The target was the ethyl tert-butyl ether degradation protein EthD, from Pseudomonadota.

Target sequence: MEKIATGATHDDPTVTFYVIYTGGPDARFDRNWYVDHHLPLVMKSWSKYGLESVAALFRSGEQNGTQVICECNFRDMAAVHAAFDSPEAAAVMADVIHFTELMPQRLRVVPI

Starting nanobody, numbered sequentially along its chain: EVQLVESGGGLVQAGGSLRLSCVASGITIKNDMMAWYRQPPGNERDWVATIVLGLTKYADSVKGRFTVSRDNAKNTLYLQMNSLEPEDTATYYCWDWHYQIWGQGTLVTVSS

Backbone model:
């Protein structure tokens, strides 16, 4: 698991999104580009808006379904909106074509 | 309400051309990551093409025959399909990353 973080505190609740890439085990996903280029670009682009950390998880084995998960922690929902609506968002998404054709689906989670 | 509505599908002979449209309402699609997918009868949805910031990428099966584009003034994504083959028969869907939404689909049938 590769993690990049900005050192946020635990005093306030954070908002967690997972970015999920679903497909066959042979679908193109350049893991080295994702970890070495994409995730740093995401942090560089969105940390000023309140993105606190990203962590990538890669599926072991050769089954269909979820192949890659990225855990994205934001300071609050306002930070989420600022990041996704930012001028940088298009450049972040343009980088996806460098590592995969899989659709990056977002899932907000709420802890119990 | 945010919607994507595809149109332009129909019956066409092999070797023919069609242009599909995906009209967005309730959003501005200008720089969004957007994609075309297709679902052949009885099969899973397959990626066709992606556009983001004017950058484009295509599935190998459609390269040189299909062109994705968008018209910001009309808030519309297009798929120009040339040299159609019976294997291109499918329901075609557009997708927008920012809003995580699909259109309803438009059926393309290519007869031999």

All structures and binding outcomes here were predicted by computation, and none was measured.

## Mutant 1: L55G

With L55G adopted, the target was predicted to be held far more tightly. The leucine, in the binder's CDR2, had rested against I97 on a target helix, which glycine only grazed. Meanwhile, binder V52 shifted its contact from target M93 to I97, and binder H98 settled against target D85. Glycine may have made room or permitted a backbone turn that other residues resist. This mutant became the incumbent, the design to beat.

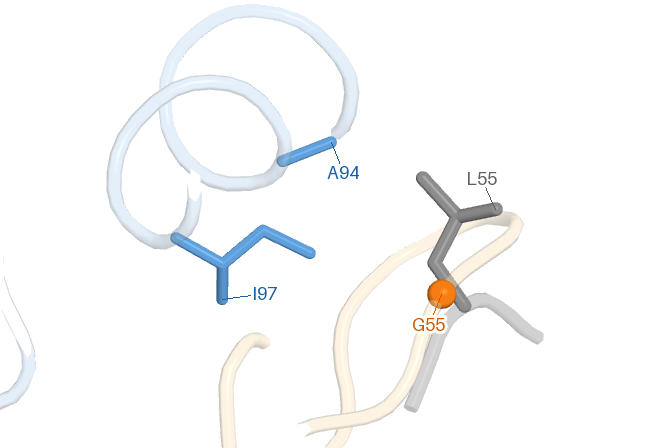
L55G near target A94 and I97, with the old side chain gray, the new one orange and target residues blue. These views use one predicted model apiece and draw its polar contacts as dashes; a bond that most other predictions lack is treated as absent in the text.

## Mutant 2: G55A and W97D

Computationally, the binder carrying G55A and W97D bound much less favorably than the incumbent. Alanine, like glycine, only brushed target I97. In CDR3, W97 had lain against target W46, F84, M93, P104 and R106. Aspartate kept M93 and formed a salt bridge with R106, but gave up the rest. Losing that broad, largely nonpolar surface was plausibly costly, although the paired replacements could not be judged separately here.

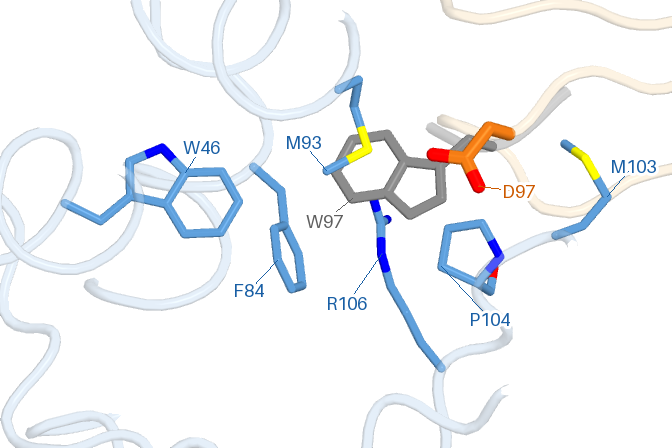
W97D with target W46, F84, M93, M103, P104 and R106.

## Mutant 3: V52Y and Q100W

With V52Y and Q100W, the binder appeared in the model to bind far less tightly. V52 had touched target A94 and I97, while Q100, in CDR3, had lain along target Q105 and R106 and hydrogen-bonded to the backbone of P104 and R106. The mutant could not be placed reliably, leaving its contacts unknown. Either bulky aromatic might have crowded the interface.

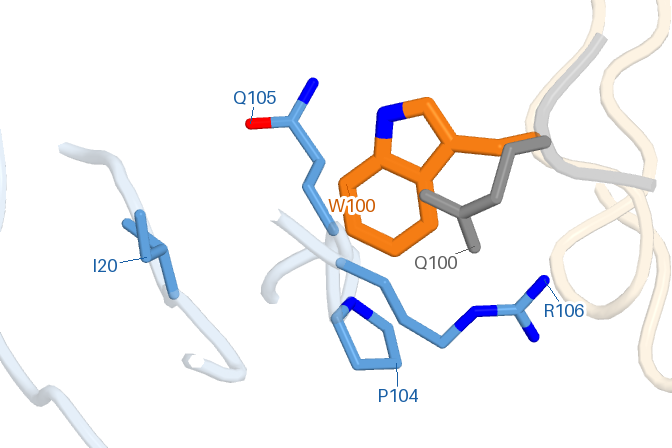
Q100W laid onto the earlier design's pose, with target I20, P104, Q105 and R106.

## Mutant 4: K57W and Q100D

In the K57W and Q100D mutant, predicted recognition of the target was far poorer. K57, in CDR2, had leaned on target I97 and formed a salt bridge with E101, despite the like charge of target R28 nearby. No dependable arrangement emerged for the mutant. Tryptophan cannot form that bridge, and aspartate lacks glutamine's hydrogen-bond-donating amide, so either replacement could have been responsible.

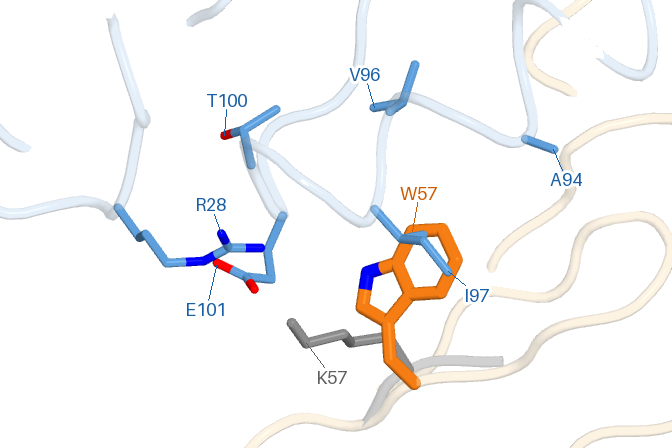
K57W laid onto the earlier design's pose, with target R28, A94, V96, I97, T100 and E101.

## Mutant 5: H98K

H98K seemed to hurt predicted binding. The CDR3 histidine had nestled against target F84 and D85, hydrogen-bonding to the backbone of F84 and to D85. Lysine made a salt bridge with D85 and kept the main-chain bond to target R106, but left F84. Next door, binder W97 lost target W46 and moved its hydrogen bond from R106 to P104. The new charge pair apparently did not repay the loss of the ring's fit.

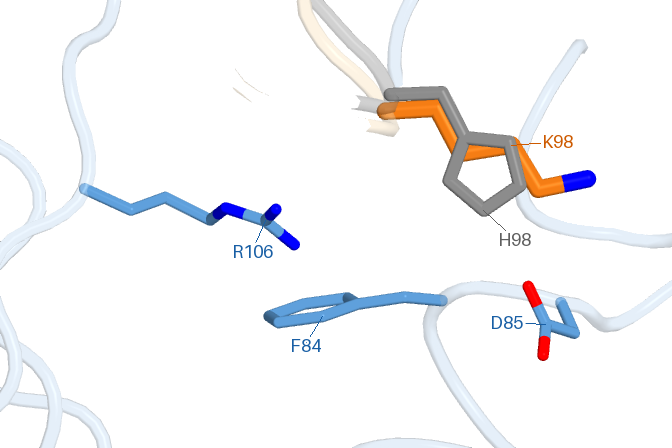
H98K with target F84, D85 and R106.

## Mutant 6: L53I and Q100K

The modelled binding of the L53I and Q100K mutant fell far short of the incumbent's. L53, in CDR2, had covered target A90, and Q100 had bonded to the target's backbone. The mutant's position was too uncertain to read contacts from. Lysine would bring positive charge near target R106, and isoleucine branches closer to the main chain than leucine, but neither effect was isolated.

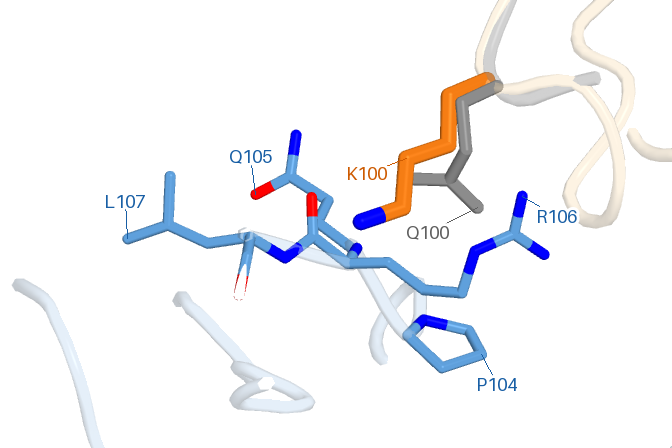
Q100K laid onto the earlier design's pose, with target P104, Q105, R106 and L107.

## Mutant 7: G55A and W97Y

With G55A and W97Y adopted, the target was expected to be held far more weakly. Alanine again just grazed target I97. Of tryptophan's partners, tyrosine retained only target P104, and binder H98 and Q100 lost hydrogen bonds to the backbone of target F84 and R106, respectively. The smaller ring seemed unable to fill the site, though the alanine may also have contributed.

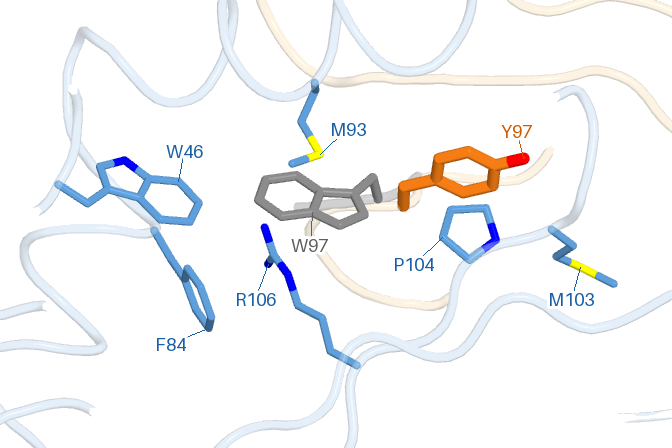
W97Y with target W46, F84, M93, M103, P104 and R106.

## Mutant 8: V52I

Computationally, the binder carrying V52I compared very unfavorably with the incumbent. Isoleucine met target A94 and I97 just as valine had, so the local contacts did not explain the drop. Farther away, binder W97 lost target W46 and exchanged its bond to R106 for one to P104. An extra methylene may have been enough to shift how the binder sat.

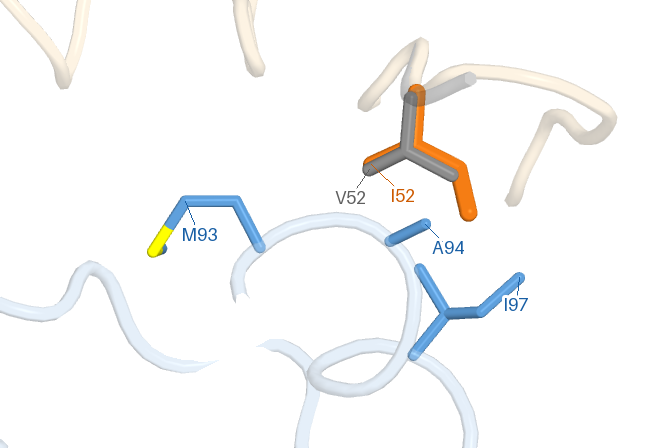
V52I with target M93, A94 and I97.

## Mutant 9: N31Y and H98Q

With N31Y and H98Q, the binder appeared to bind much less tightly in the prediction. In CDR1, tyrosine pressed against target A90, which asparagine had scarcely reached. Glutamine, however, lost histidine's contacts with target F84 and D85, keeping only the main-chain bond to R106, and binder W97 again slipped from target W46. These losses suggested H98Q as the likelier cause, without proving it.

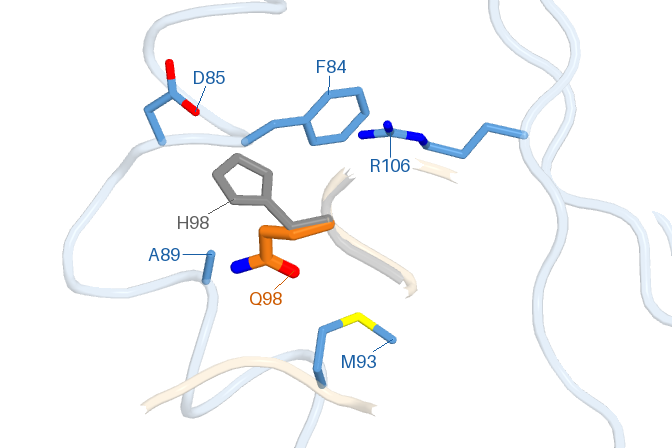
H98Q with target F84, D85, A89, M93 and R106.

## Mutant 10: G55Q

In the G55Q mutant, computed recognition of the target was far poorer. Glutamine merely skimmed target A94 and I97. Binder V52 swung from I97 back to target M93, as in the starting design, and binder W97 lost target W46. Framework Y37 traded contact with target M103 for a hydrogen bond to the E101 backbone. Restoring a side chain seemed to undo the seating that glycine allowed.

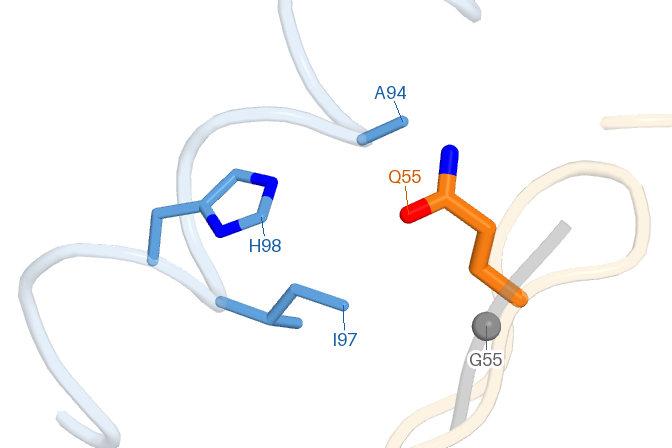
G55Q with target A94, I97 and H98.

## Mutant 11: W97D

W97D on its own seemed to weaken predicted binding. Aspartate preserved the main-chain hydrogen bond to target R106 but none of tryptophan's side-chain contacts, and binder Y37 lost target M103. A short, charged group was probably a poor match for this largely hydrophobic patch. The decline was milder than in mutant 2, implying that G55A had added to that loss.

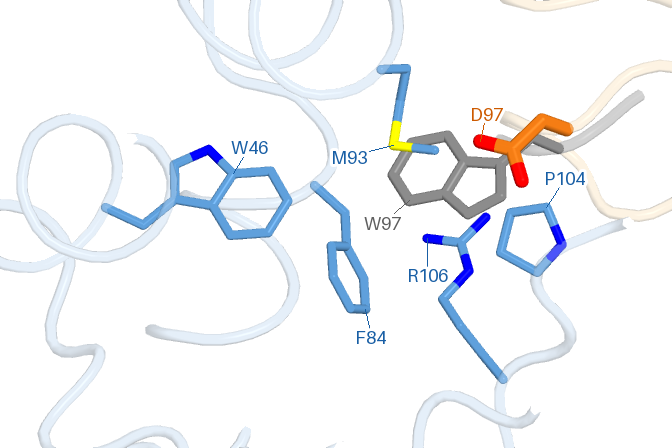
W97D with target W46, F84, M93, P104 and R106.

## Mutant 12: T56V

The T56V mutant's predicted binding roughly paralleled the incumbent's. The CDR2 threonine had made only glancing contact with target I97, and valine had no consistent partner. Exchanging a hydroxyl for a methyl group probably mattered little at the rim of the interface. The replacement was not carried forward.

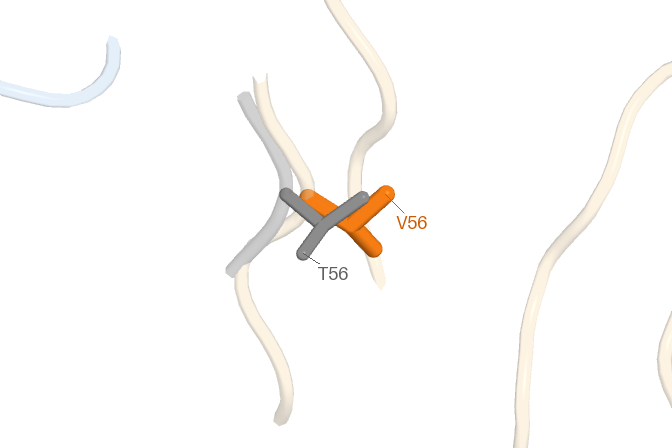
T56V, with no target residue close enough to be drawn.

## Mutant 13: H98N

With H98N adopted, the target was predicted to be held much more weakly. Asparagine, like glutamine, kept the main-chain bond to target R106 but lost F84 and D85. Binder W97 also lost target W46 and its own bond to R106. Since lysine and both amides had disturbed this neighbor, histidine's ring may have helped to position the tryptophan as well as engaging the target helix.

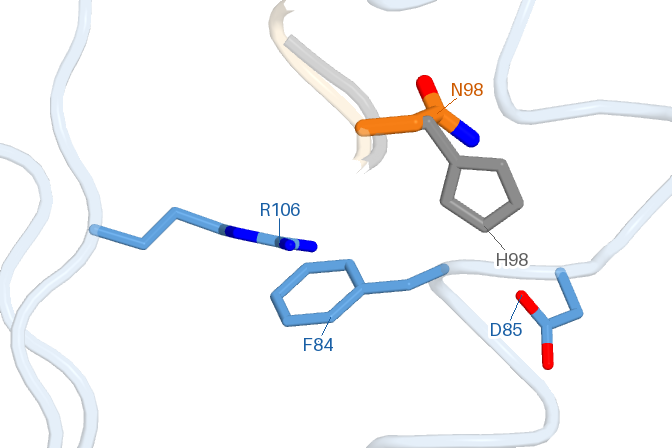
H98N with target F84, D85 and R106.

## Mutant 14: G55A

Computationally, the binder carrying G55A alone bound far less favorably than the incumbent. Alanine's contact with target I97 was as faint as glycine's, yet binder V52 moved from I97 to target M93, while binder Y37 and W97 lost target M103 and W46, respectively. Even a methyl group was costly, consistent with a need for glycine's backbone freedom or small size. It also meant that the drop in mutant 7 could not be pinned on tyrosine.

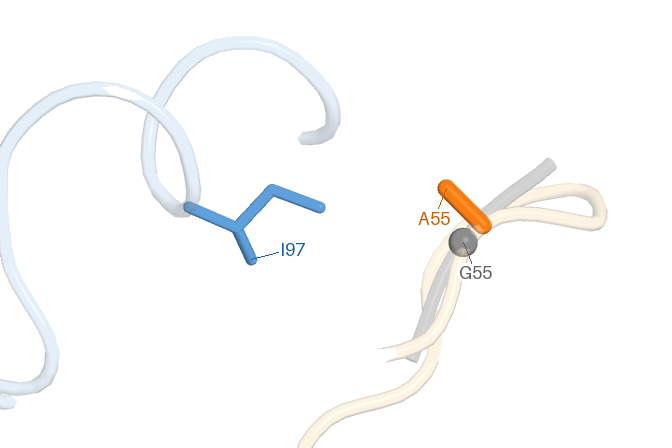
G55A beside target I97.

## Mutant 15: K57H

With K57H, the modelled binder appeared to grip the target far less tightly. Histidine still touched target I97 and avoided the like-charge encounter with R28, but the salt bridge to E101 disappeared. Binder V52 lost I97, which framework W47 now reached, and binder W97 lost target W46. Being shorter and mostly neutral, histidine presumably could not supply a pairing that had outweighed the repulsion.

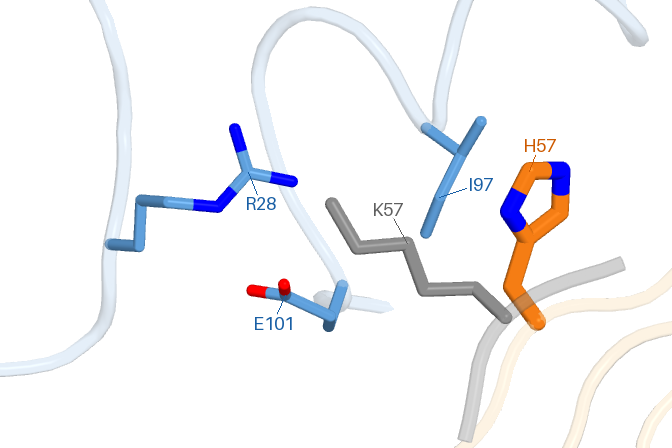
K57H with target R28, I97 and E101.

## Mutant 16: G55D and T56R

In the G55D and T56R mutant, predicted recognition was much poorer. Aspartate lay against target I97 more fully than glycine had, placing a charge beside a hydrocarbon side chain, while arginine found no lasting partner. Binder W97 lost target W46 and F84, and binder Y37 lost M103. The result fitted the pattern at position 55, although the arginine's share was unknown.

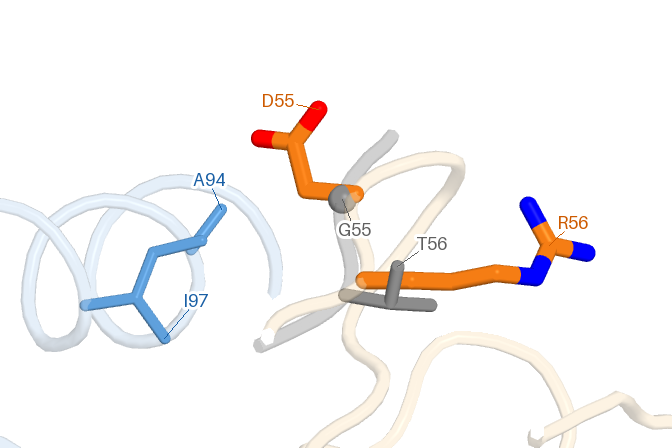
G55D and T56R with target A94 and I97.

## Mutant 17: K57D and W95I

Together, K57D and W95I seemed to hurt predicted binding severely. K57 had paired with target E101, and W95, in CDR3, had covered target M103 and P104. The model settled on no trustworthy complex. Aspartate would be expected to repel E101, and isoleucine offers less surface than tryptophan, so both were plausible causes.

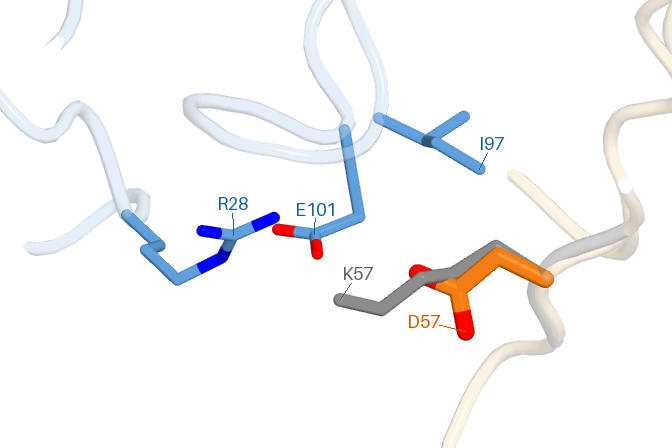
K57D laid onto the earlier design's pose, with target R28, I97 and E101.

## Mutant 18: N31R and M33F

The computed binding of the N31R and M33F mutant outperformed the incumbent's. Arginine only brushed target A90, as asparagine had, and phenylalanine took over methionine's contacts with target M93, V96 and P104. Between them, binder D32 came to rest against target A90 and M93, although binder H98 lost its bond to the F84 backbone. CDR1 may have settled closer to the helix. Both replacements were carried forward in the new incumbent.

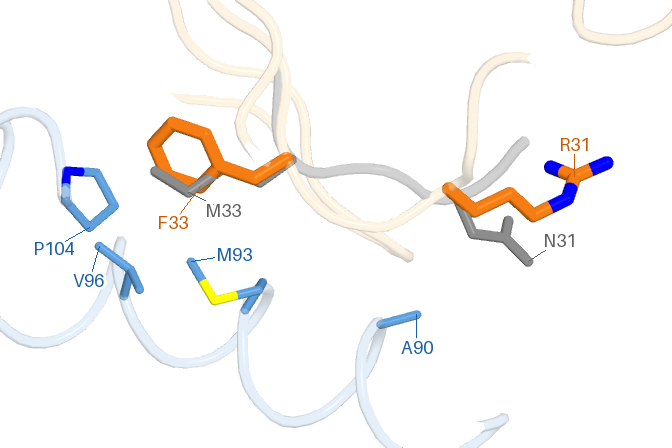
N31R and M33F with target A90, M93, V96 and P104.

## Mutant 19: F33M

With F33M adopted, the target was expected to be held about as tightly as by the incumbent. Methionine met the same target residues, M93, V96 and P104, while binder V52 regained M93 and binder Y37 lost target M103. Either hydrophobic side chain apparently suited this patch. That pointed to N31R as the likelier source of the preceding gain, though its own faint contact did not explain why. The incumbent kept F33.

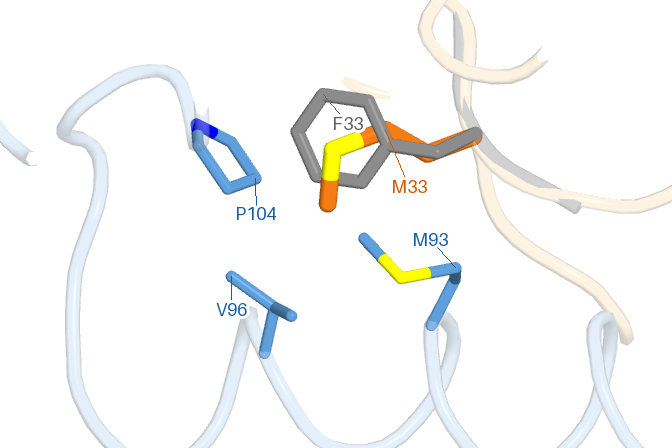
F33M with target M93, V96 and P104.

## What the target wanted

The best design was mutant 18, which carried L55G, N31R and M33F and was predicted to bind far better than the starting nanobody.

Final sequence: EVQLVESGGGLVQAGGSLRLSCVASGITIKRDFMAWYRQPPGNERDWVATIVLGGTKYADSVKGRFTVSRDNAKNTLYLQMNSLEPEDTATYYCWDWHYQIWGQGTLVTVSS

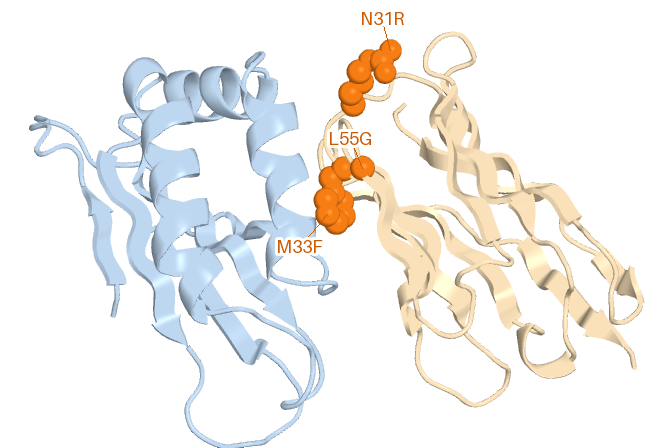
The final complex, with the target pale blue, the binder pale orange and side chains that differ from the start as orange spheres.

In CDR3, the predictions favored tryptophan at 97, spanning target W46, F84, M93, P104 and R106, and histidine at 98, bonded to target D85. Binder Q100 bonded to the target backbone, and W95 joined framework Y37 and W102 around target M103. Q100 and W95 were replaced only in pairs with other residues, so the case for keeping them was less direct.

In CDR2, the predictions favored glycine at 55, a compact valine at 52 against target A94 and I97, and a long, positive lysine at 57 to reach target E101. In CDR1, they accepted methionine or phenylalanine at 33 and probably preferred arginine at 31. Peripheral position 56 tolerated threonine or valine.

The predictions weighed against adding a side chain at 55, enlarging V52, removing the charge of K57, or giving up the rings of W97 and H98, even in exchange for a new salt bridge.